Biochemist: This site on RutF, an actinomycete flavin reductase of the DIM6/NTAB family, mixes arginines, serine-rich loops and nonpolar patches. How does a nanobody cover the greasy parts while satisfying the polar groups it takes out of water?

The target sequence is: MTCTAAATAPVVDLPGAFRTVASSAWVVTTRSGDRPVGFTAISVASVSLQPPLLSFNVSRSSSSIDALLSERRAAVHLLADGQEHLARRFAASAAGRFPEDGSWTWDETGLPELPGVVARLAGPVHEVIEAGDSVVLLVRPEVTAVAGGTPLVHHARAYHRLEAL

The starting nanobody is: QVQLVESGGGLVQAGGSLRLSCAASGSISDLGAMGWYRQAPGKQRELVAVIYVDGGTEYADSVEGRSTISSDNAKNTVYLQLSSLKPEDTAVYYCNANESIFLFMFYENDYWGQGTQVTVSS

Modelled complex:
Amino acid sequence: MTCTAAATAPVVDLPGAFRTVASSAWVVTTRSGDRPVGFTAISVASVSLQPPLLSFNVSRSSSSIDALLSERRAAVHLLADGQEHLARRFAASAAGRFPEDGSWTWDETGLPELPGVVARLAGPVHEVIEAGDSVVLLVRPEVTAVAGGTPLVHHARAYHRLEAL
Amino acid sequence: QVQLVESGGGLVQAGGSLRLSCAASGSISDLGAMGWYRQAPGKQRELVAVIYVDGGTEYADSVEGRSTISSDNAKNTVYLQLSSLKPEDTAVYYCNANESIFLFMFYENDYWGQGTQVTVSS
């Protein structure tokens, strides 16, 4: 007998490991009827060139998941440094994400748009992949705009500027 | 499991001040933000002020310059000081706590208080 009840099995500490990851900060937007919907994402990734696909994760507990699954269109916004207030806003309560203050508008296709971002991509949801307590969405962009600038970084539950070594 | 209890509402004359408080009971394992939202009759609920875990704050334009959100160092209590009150500030004020364990791989949870009425008479 090599182990007693006092020793516990190793626990996978996924949250602990991912607090160390540095990521670009994005905002994903969609709609529900006439209502704008959006949330902060740090999981946006390029997936394919042919066809062009990007991905992001959405928790099933998200206030935004039903809108994404029903509208099946989304825009993703790469936030610029200095836009950490948007990253915070879209990660806080859904009730405060779309104030009537000029910080967002409807684009020509009826999706919310955030001005001053580094890049914006928008298009239909290509696929929804069930992944435990979350889903992975694949989006096929049909519209792209790249304004440039320095992206906002998320690390250790805080927002940062890039600094060259 | 988390309960938010608002207090400090009531009837106030225009130009007056109020201090709203919100106490959280229960366990919030990964608090991201606490804040105040309001809803006037026939209108949508809107942000008033929010304070983030990193100390950052955000205020709605309609209360900028006459409101202050703060937290008690004893934790789990947030305050909203409103001054120069206007009849347009009349609404039910709701406390919110947002628990965000990781942005998009894990959970986000919102907790709401039952609201406290603020009425500003002219």

Structural biologist: All structures and effects on binding here are computed estimates, untested by experiment. Initially, the binder's CDR1 meets target R19 and R157, and CDR2 meets the helix carrying R88 and R89. CDR3 reaches target I42 and the loops around S62 and S93.

Biochemist: Could F102→K give the binder a tighter hold?

Structural biologist: No, the predicted hold is looser. Neither side chain at this CDR3 position touches the target steadily, and binder S29 and I101 actually gain contacts, so the contacts don't explain the loss.

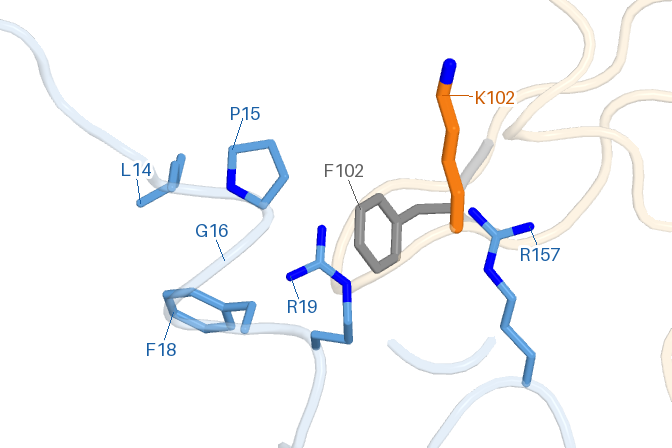
F102→K is shown with the old side chain gray, the new one orange, and target residues including F18, R19 and R157 blue. In every panel, a dashed line is a polar contact in that particular model; the text follows the consensus of the predictions, so the two can differ.

Biochemist: Would N96→S mature the affinity?

Structural biologist: No, modeled affinity erodes. Serine hydrogen-bonds to target S93, which asparagine only grazes, but binder D110 loses its own bond to S93, and E108 its backbone bond to target S61. That trade may outweigh new packing by binder L103.

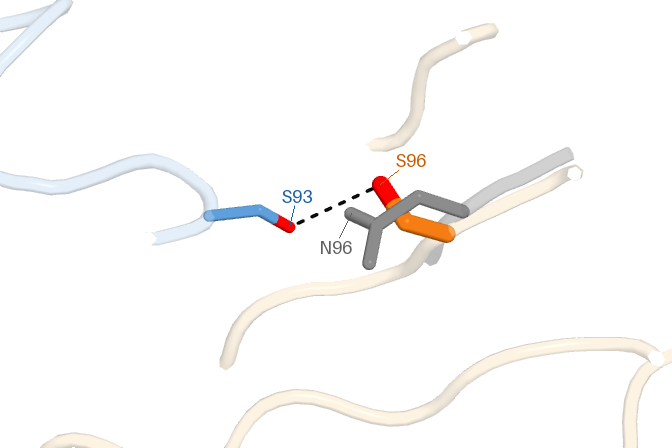
N96→S is shown with target S93.

Biochemist: Does the Y52→W/F104→R mutant bind more tightly than the starting design?

Structural biologist: Less tightly, by prediction. In CDR2, tryptophan lies against target R88 and A92 just as tyrosine does. In CDR3, arginine gives up phenylalanine's nonpolar contact with target I42, while binder W112 leaves target A95. Lost packing is a plausible cause, but neither mutation is tested alone.

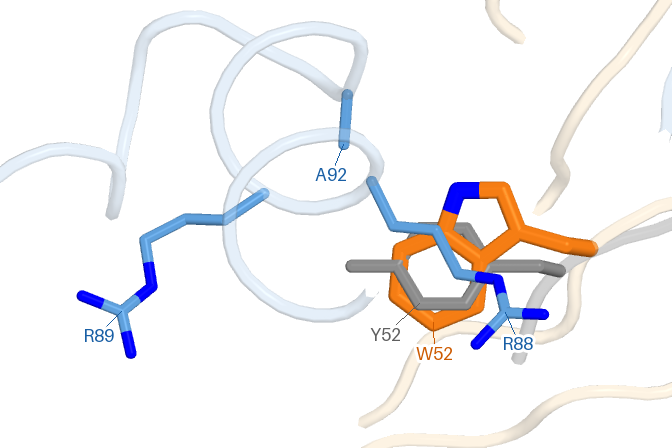
Y52→W is shown with target R88, R89 and A92.

Biochemist: Is G32→Y favorable for binding?

Structural biologist: Yes, it is predicted to be, and this mutant becomes the current lead. Glycine in CDR1 only brushes target R157. Tyrosine hydrogen-bonds to the backbone of target R88 and rests on A91 and A92. Their small side chains probably leave room for a ring, repaying the lost salt bridge between binder D30 and target R157.

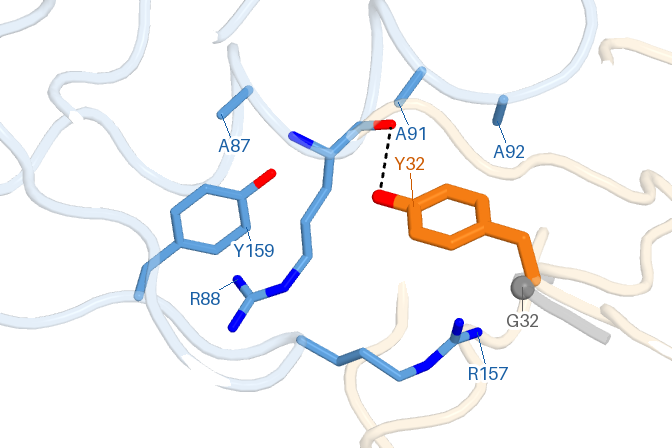
G32→Y is shown with target R88, A91, A92 and R157.

Biochemist: Would E108→L compromise the hold?

Structural biologist: Yes, that is expected. This CDR3 glutamate lies against target S62, hydrogen-bonds to the backbone and side chain of S63, and pairs with R97. Leucine offers neither charge nor side-chain hydrogen bonds, and merely skims target S59 and S61.

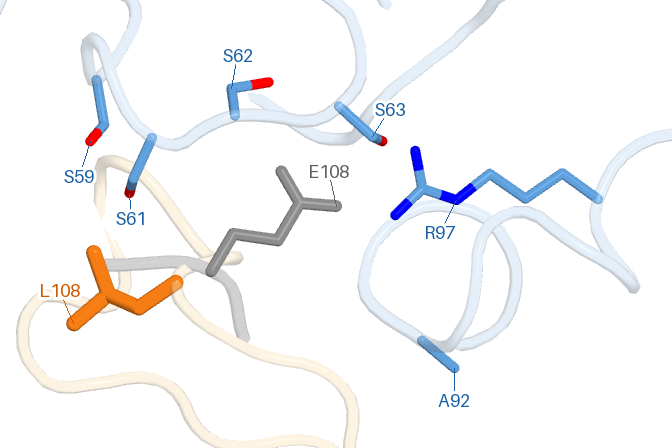
E108→L is shown with target S61, S62, S63 and R97.

Biochemist: Which way, if any, would Y32→S/D54→E move binding?

Structural biologist: Downward, in the prediction. Serine loses the tyrosine's hydrogen bond and packing. In CDR2, glutamate keeps aspartate's charge but loses its salt bridge to target R88, so reach may matter too. Either loss could contribute.

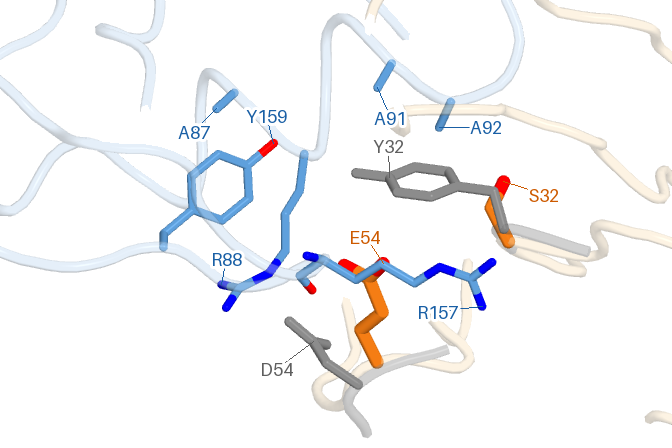
Y32→S/D54→E is shown with target R88, A91, A92 and R157.

Biochemist: Could Y32→S/N96→S tighten the hold?

Structural biologist: No, the modeled hold is far looser. The tyrosine's grip on target R88, A91 and A92 disappears again, and this time binder S96 finds no steady partner. The two costs may add up.

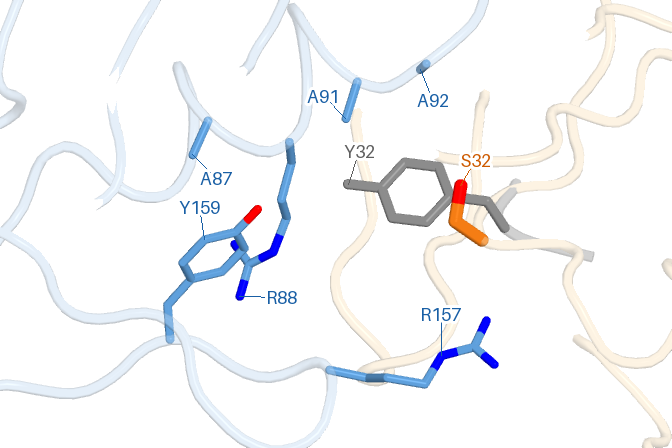
Y32→S is shown with target R88, A91, A92 and R157.

Biochemist: Would Y32→H/F106→Y count as affinity maturation?

Structural biologist: No, predicted affinity stays about flat, and the current lead stands. Histidine keeps the bond to target R88's backbone and packs against R88, A91 and A92, suggesting that another polar ring can serve. In CDR3, position 106 loses its backbone bond to target S59.

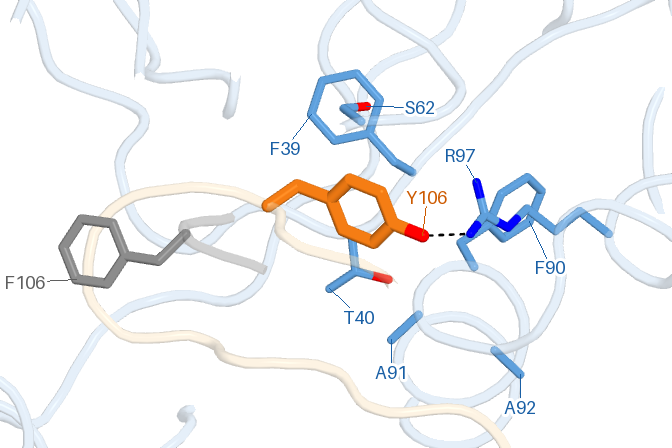
F106→Y is shown near target F39, A91 and R97, with the old binder laid onto the new pose.

Biochemist: Does N98→A/F102→L bind more tightly than the current lead?

Structural biologist: About as tightly, as modeled, so it isn't kept. Alanine preserves asparagine's contact with target A92. In the current lead, binder F102 sits against target A91, H154 and Y159. Leucine loses all that, and the contacts don't explain why no cost appears.

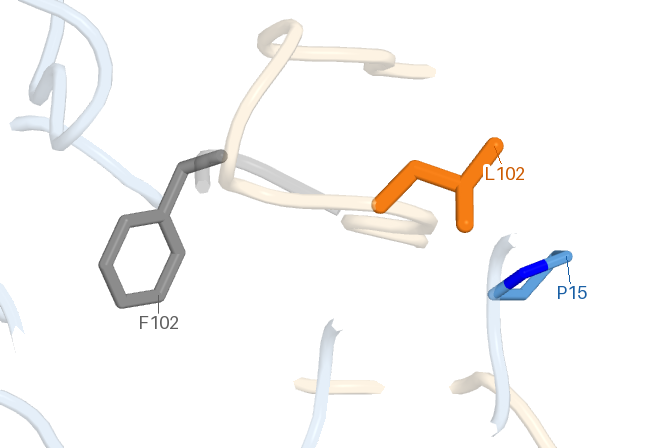
F102→L is shown near target P15, with the old binder laid onto the new pose.

Biochemist: Is L31→I/D110→N a favorable change?

Structural biologist: No, it is predicted to be unfavorable. Position 31 in CDR1 loses its backbone bond to target R157. Asparagine at 110 in CDR3 still touches target S93 but no longer hydrogen-bonds to it. Both mutations look conservative, yet a bond goes at each site.

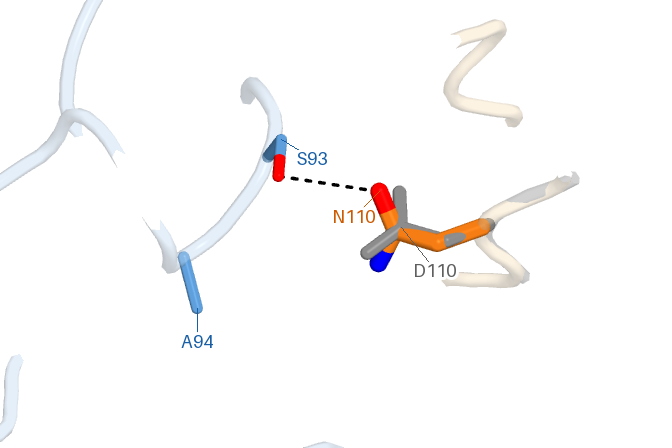
D110→N is shown with target S93 and A94.

Biochemist: Is S100→D/Y107→V likely to compromise the hold?

Structural biologist: Yes, the computed hold weakens. Within CDR3, aspartate gains a salt bridge to target R157, while valine, like tyrosine, hardly meets target S59 and S61. Binder Y32 slips off target A92, which might offset the new bridge, but the cause is unclear.

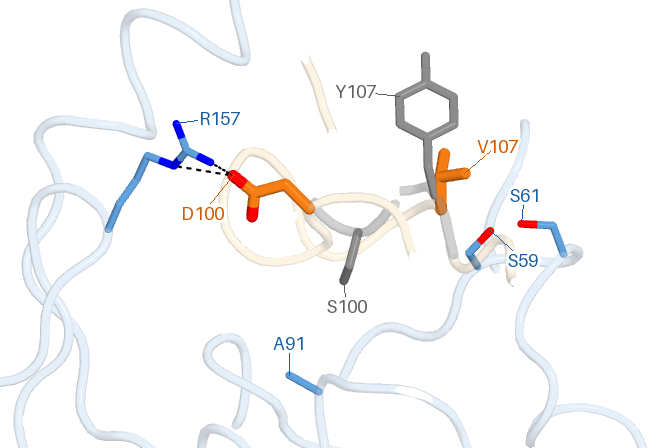
S100→D/Y107→V is shown with target S59, S61, A91 and R157.

Biochemist: In what direction would N98→L/I101→F move binding?

Structural biologist: Predicted binding goes down. Leucine keeps the contact with target A92, and neither residue at 101 engages steadily. The cost may be indirect: despite gains elsewhere, binder Y32 leaves target A92, F104 leaves target F18, and E108 loses a bond to target S63.

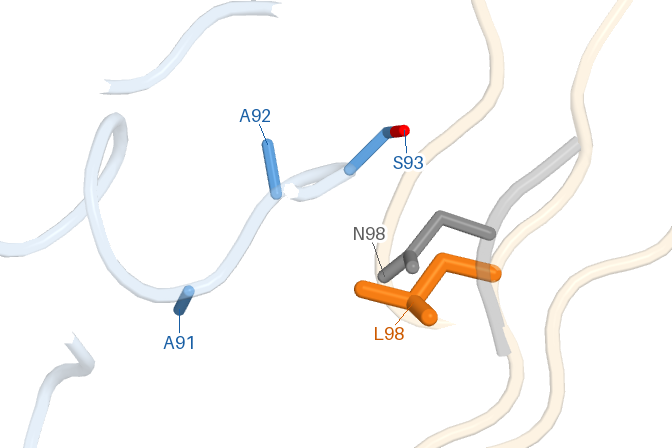
N98→L is shown with target A91, A92 and S93.

Biochemist: Could G56→I/M105→G give a tighter hold?

Structural biologist: Yes, the modeled hold tightens, making this the current lead. Isoleucine in CDR2 leans on target R88, where glycine offers nothing. At 105 in CDR3, both methionine and glycine make only glancing contact, but neighboring F104 gains a backbone bond to target S134. Packing along the arginine, a more pliable loop, or both could be responsible.

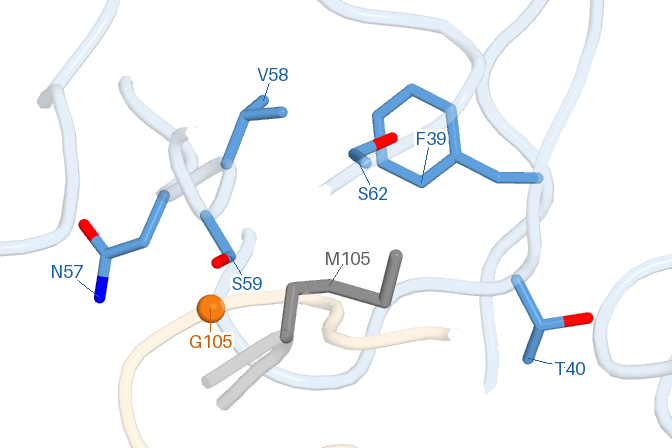
M105→G is shown with target N57, V58 and S59.

Biochemist: Would F102→L/L103→D mature the affinity?

Structural biologist: Yes, predicted affinity rises, and both mutations join the current lead. Leucine at 102 keeps contact with target T40, I42 and H154, though not A91. Aspartate at 103 gives up packing on target P15 and F18, and binder F104 settles onto F18 instead. That handover may help. Target R19 offers an opposite charge near the aspartate, but no salt bridge forms.

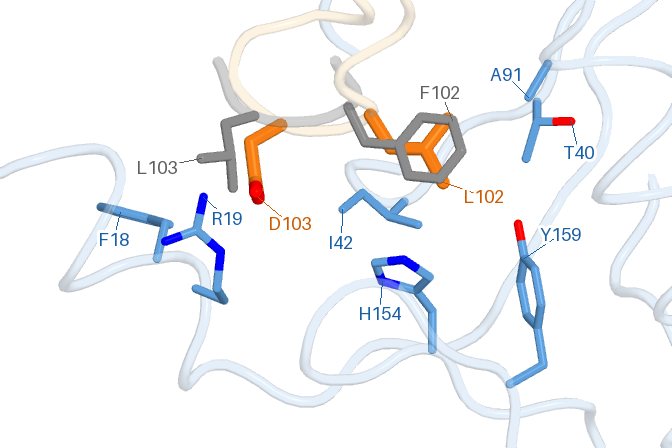
F102→L/L103→D is shown with target F18, R19, T40, I42 and H154.

Biochemist: Does Y52→W/E108→S bind more tightly than that lead?

Structural biologist: No, it is predicted to bind far less tightly. Tryptophan still rests on target R88, but serine swaps glutamate's network with target S61 through S63 and R97 for a hydrogen bond to R97. Binder Y32 also loses its bond to target R88. Given E108→L, I suspect the missing glutamate, though tryptophan may contribute.

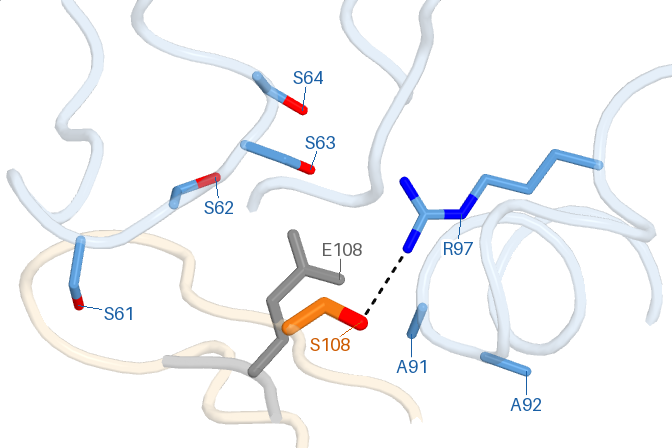
E108→S is shown with target S61, S62, S63 and R97.

Biochemist: Would you call D30→Q/D103→L favorable?

Structural biologist: Roughly neutral in the prediction, so the current lead stays. Position 30 loses only a faint touch on target R157. Leucine at 103 packs against target F18 and I42 while binder F104 leaves F18, suggesting that these neighbors compete for one patch.

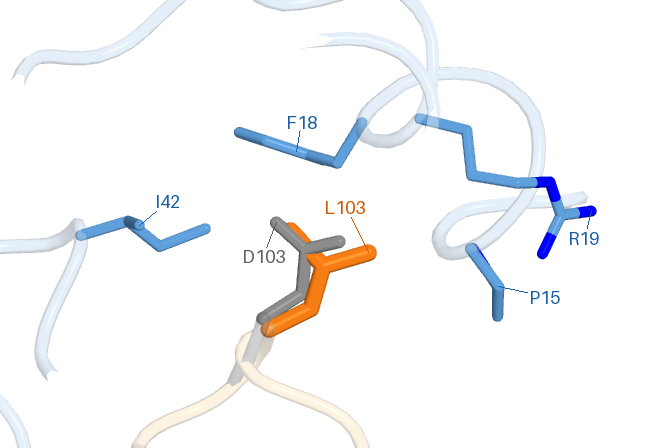
D103→L is shown with target P15, F18, R19 and I42.

Biochemist: Which design comes out best overall?

Structural biologist: The one carrying G32→Y/G56→I/F102→L/L103→D/M105→G. Its predicted binding is far better than the starting design's, and its interface is modeled with confidence.

Its sequence is: QVQLVESGGGLVQAGGSLRLSCAASGSISDLYAMGWYRQAPGKQRELVAVIYVDGITEYADSVEGRSTISSDNAKNTVYLQLSSLKPEDTAVYYCNANESILDFGFYENDYWGQGTQVTVSS

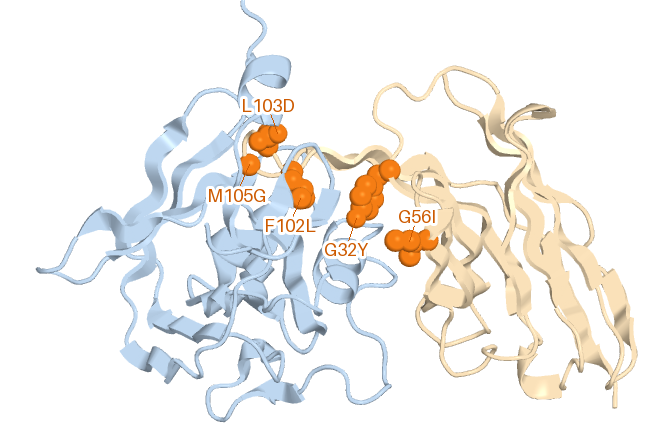
The final complex is shown with the target pale blue, the binder pale orange, and side chains that differ from the start as orange spheres.

Biochemist: So what does this target want from a binder?

Structural biologist: The predictions favor a hydrogen-bonding ring at binder position 32, covering target A91 and A92, and glutamate at 108, facing the target's serine loop and R97. Single mutations support both.

With less certainty, they favor binder Y52, D54 and I56 around target R88, aspartate at 110 for target S93, and glycine at 105, whose backbone pairs with target S59 in the final design. Nonpolar side chains suit position 102, against target I42 and H154, and position 104, against target L14, P15 and F18. Position 103 appears more tolerant. Binder E58 pairs with target R89, and framework Y37 and W112 cover target A95, though no mutant probes them.

The predictions argue against serine at binder positions 32 or 96, losing the carboxylate at 108, and placing positive charge at 102 or possibly 104. They also caution against a new hydrogen bond or salt bridge that comes at the expense of existing contacts.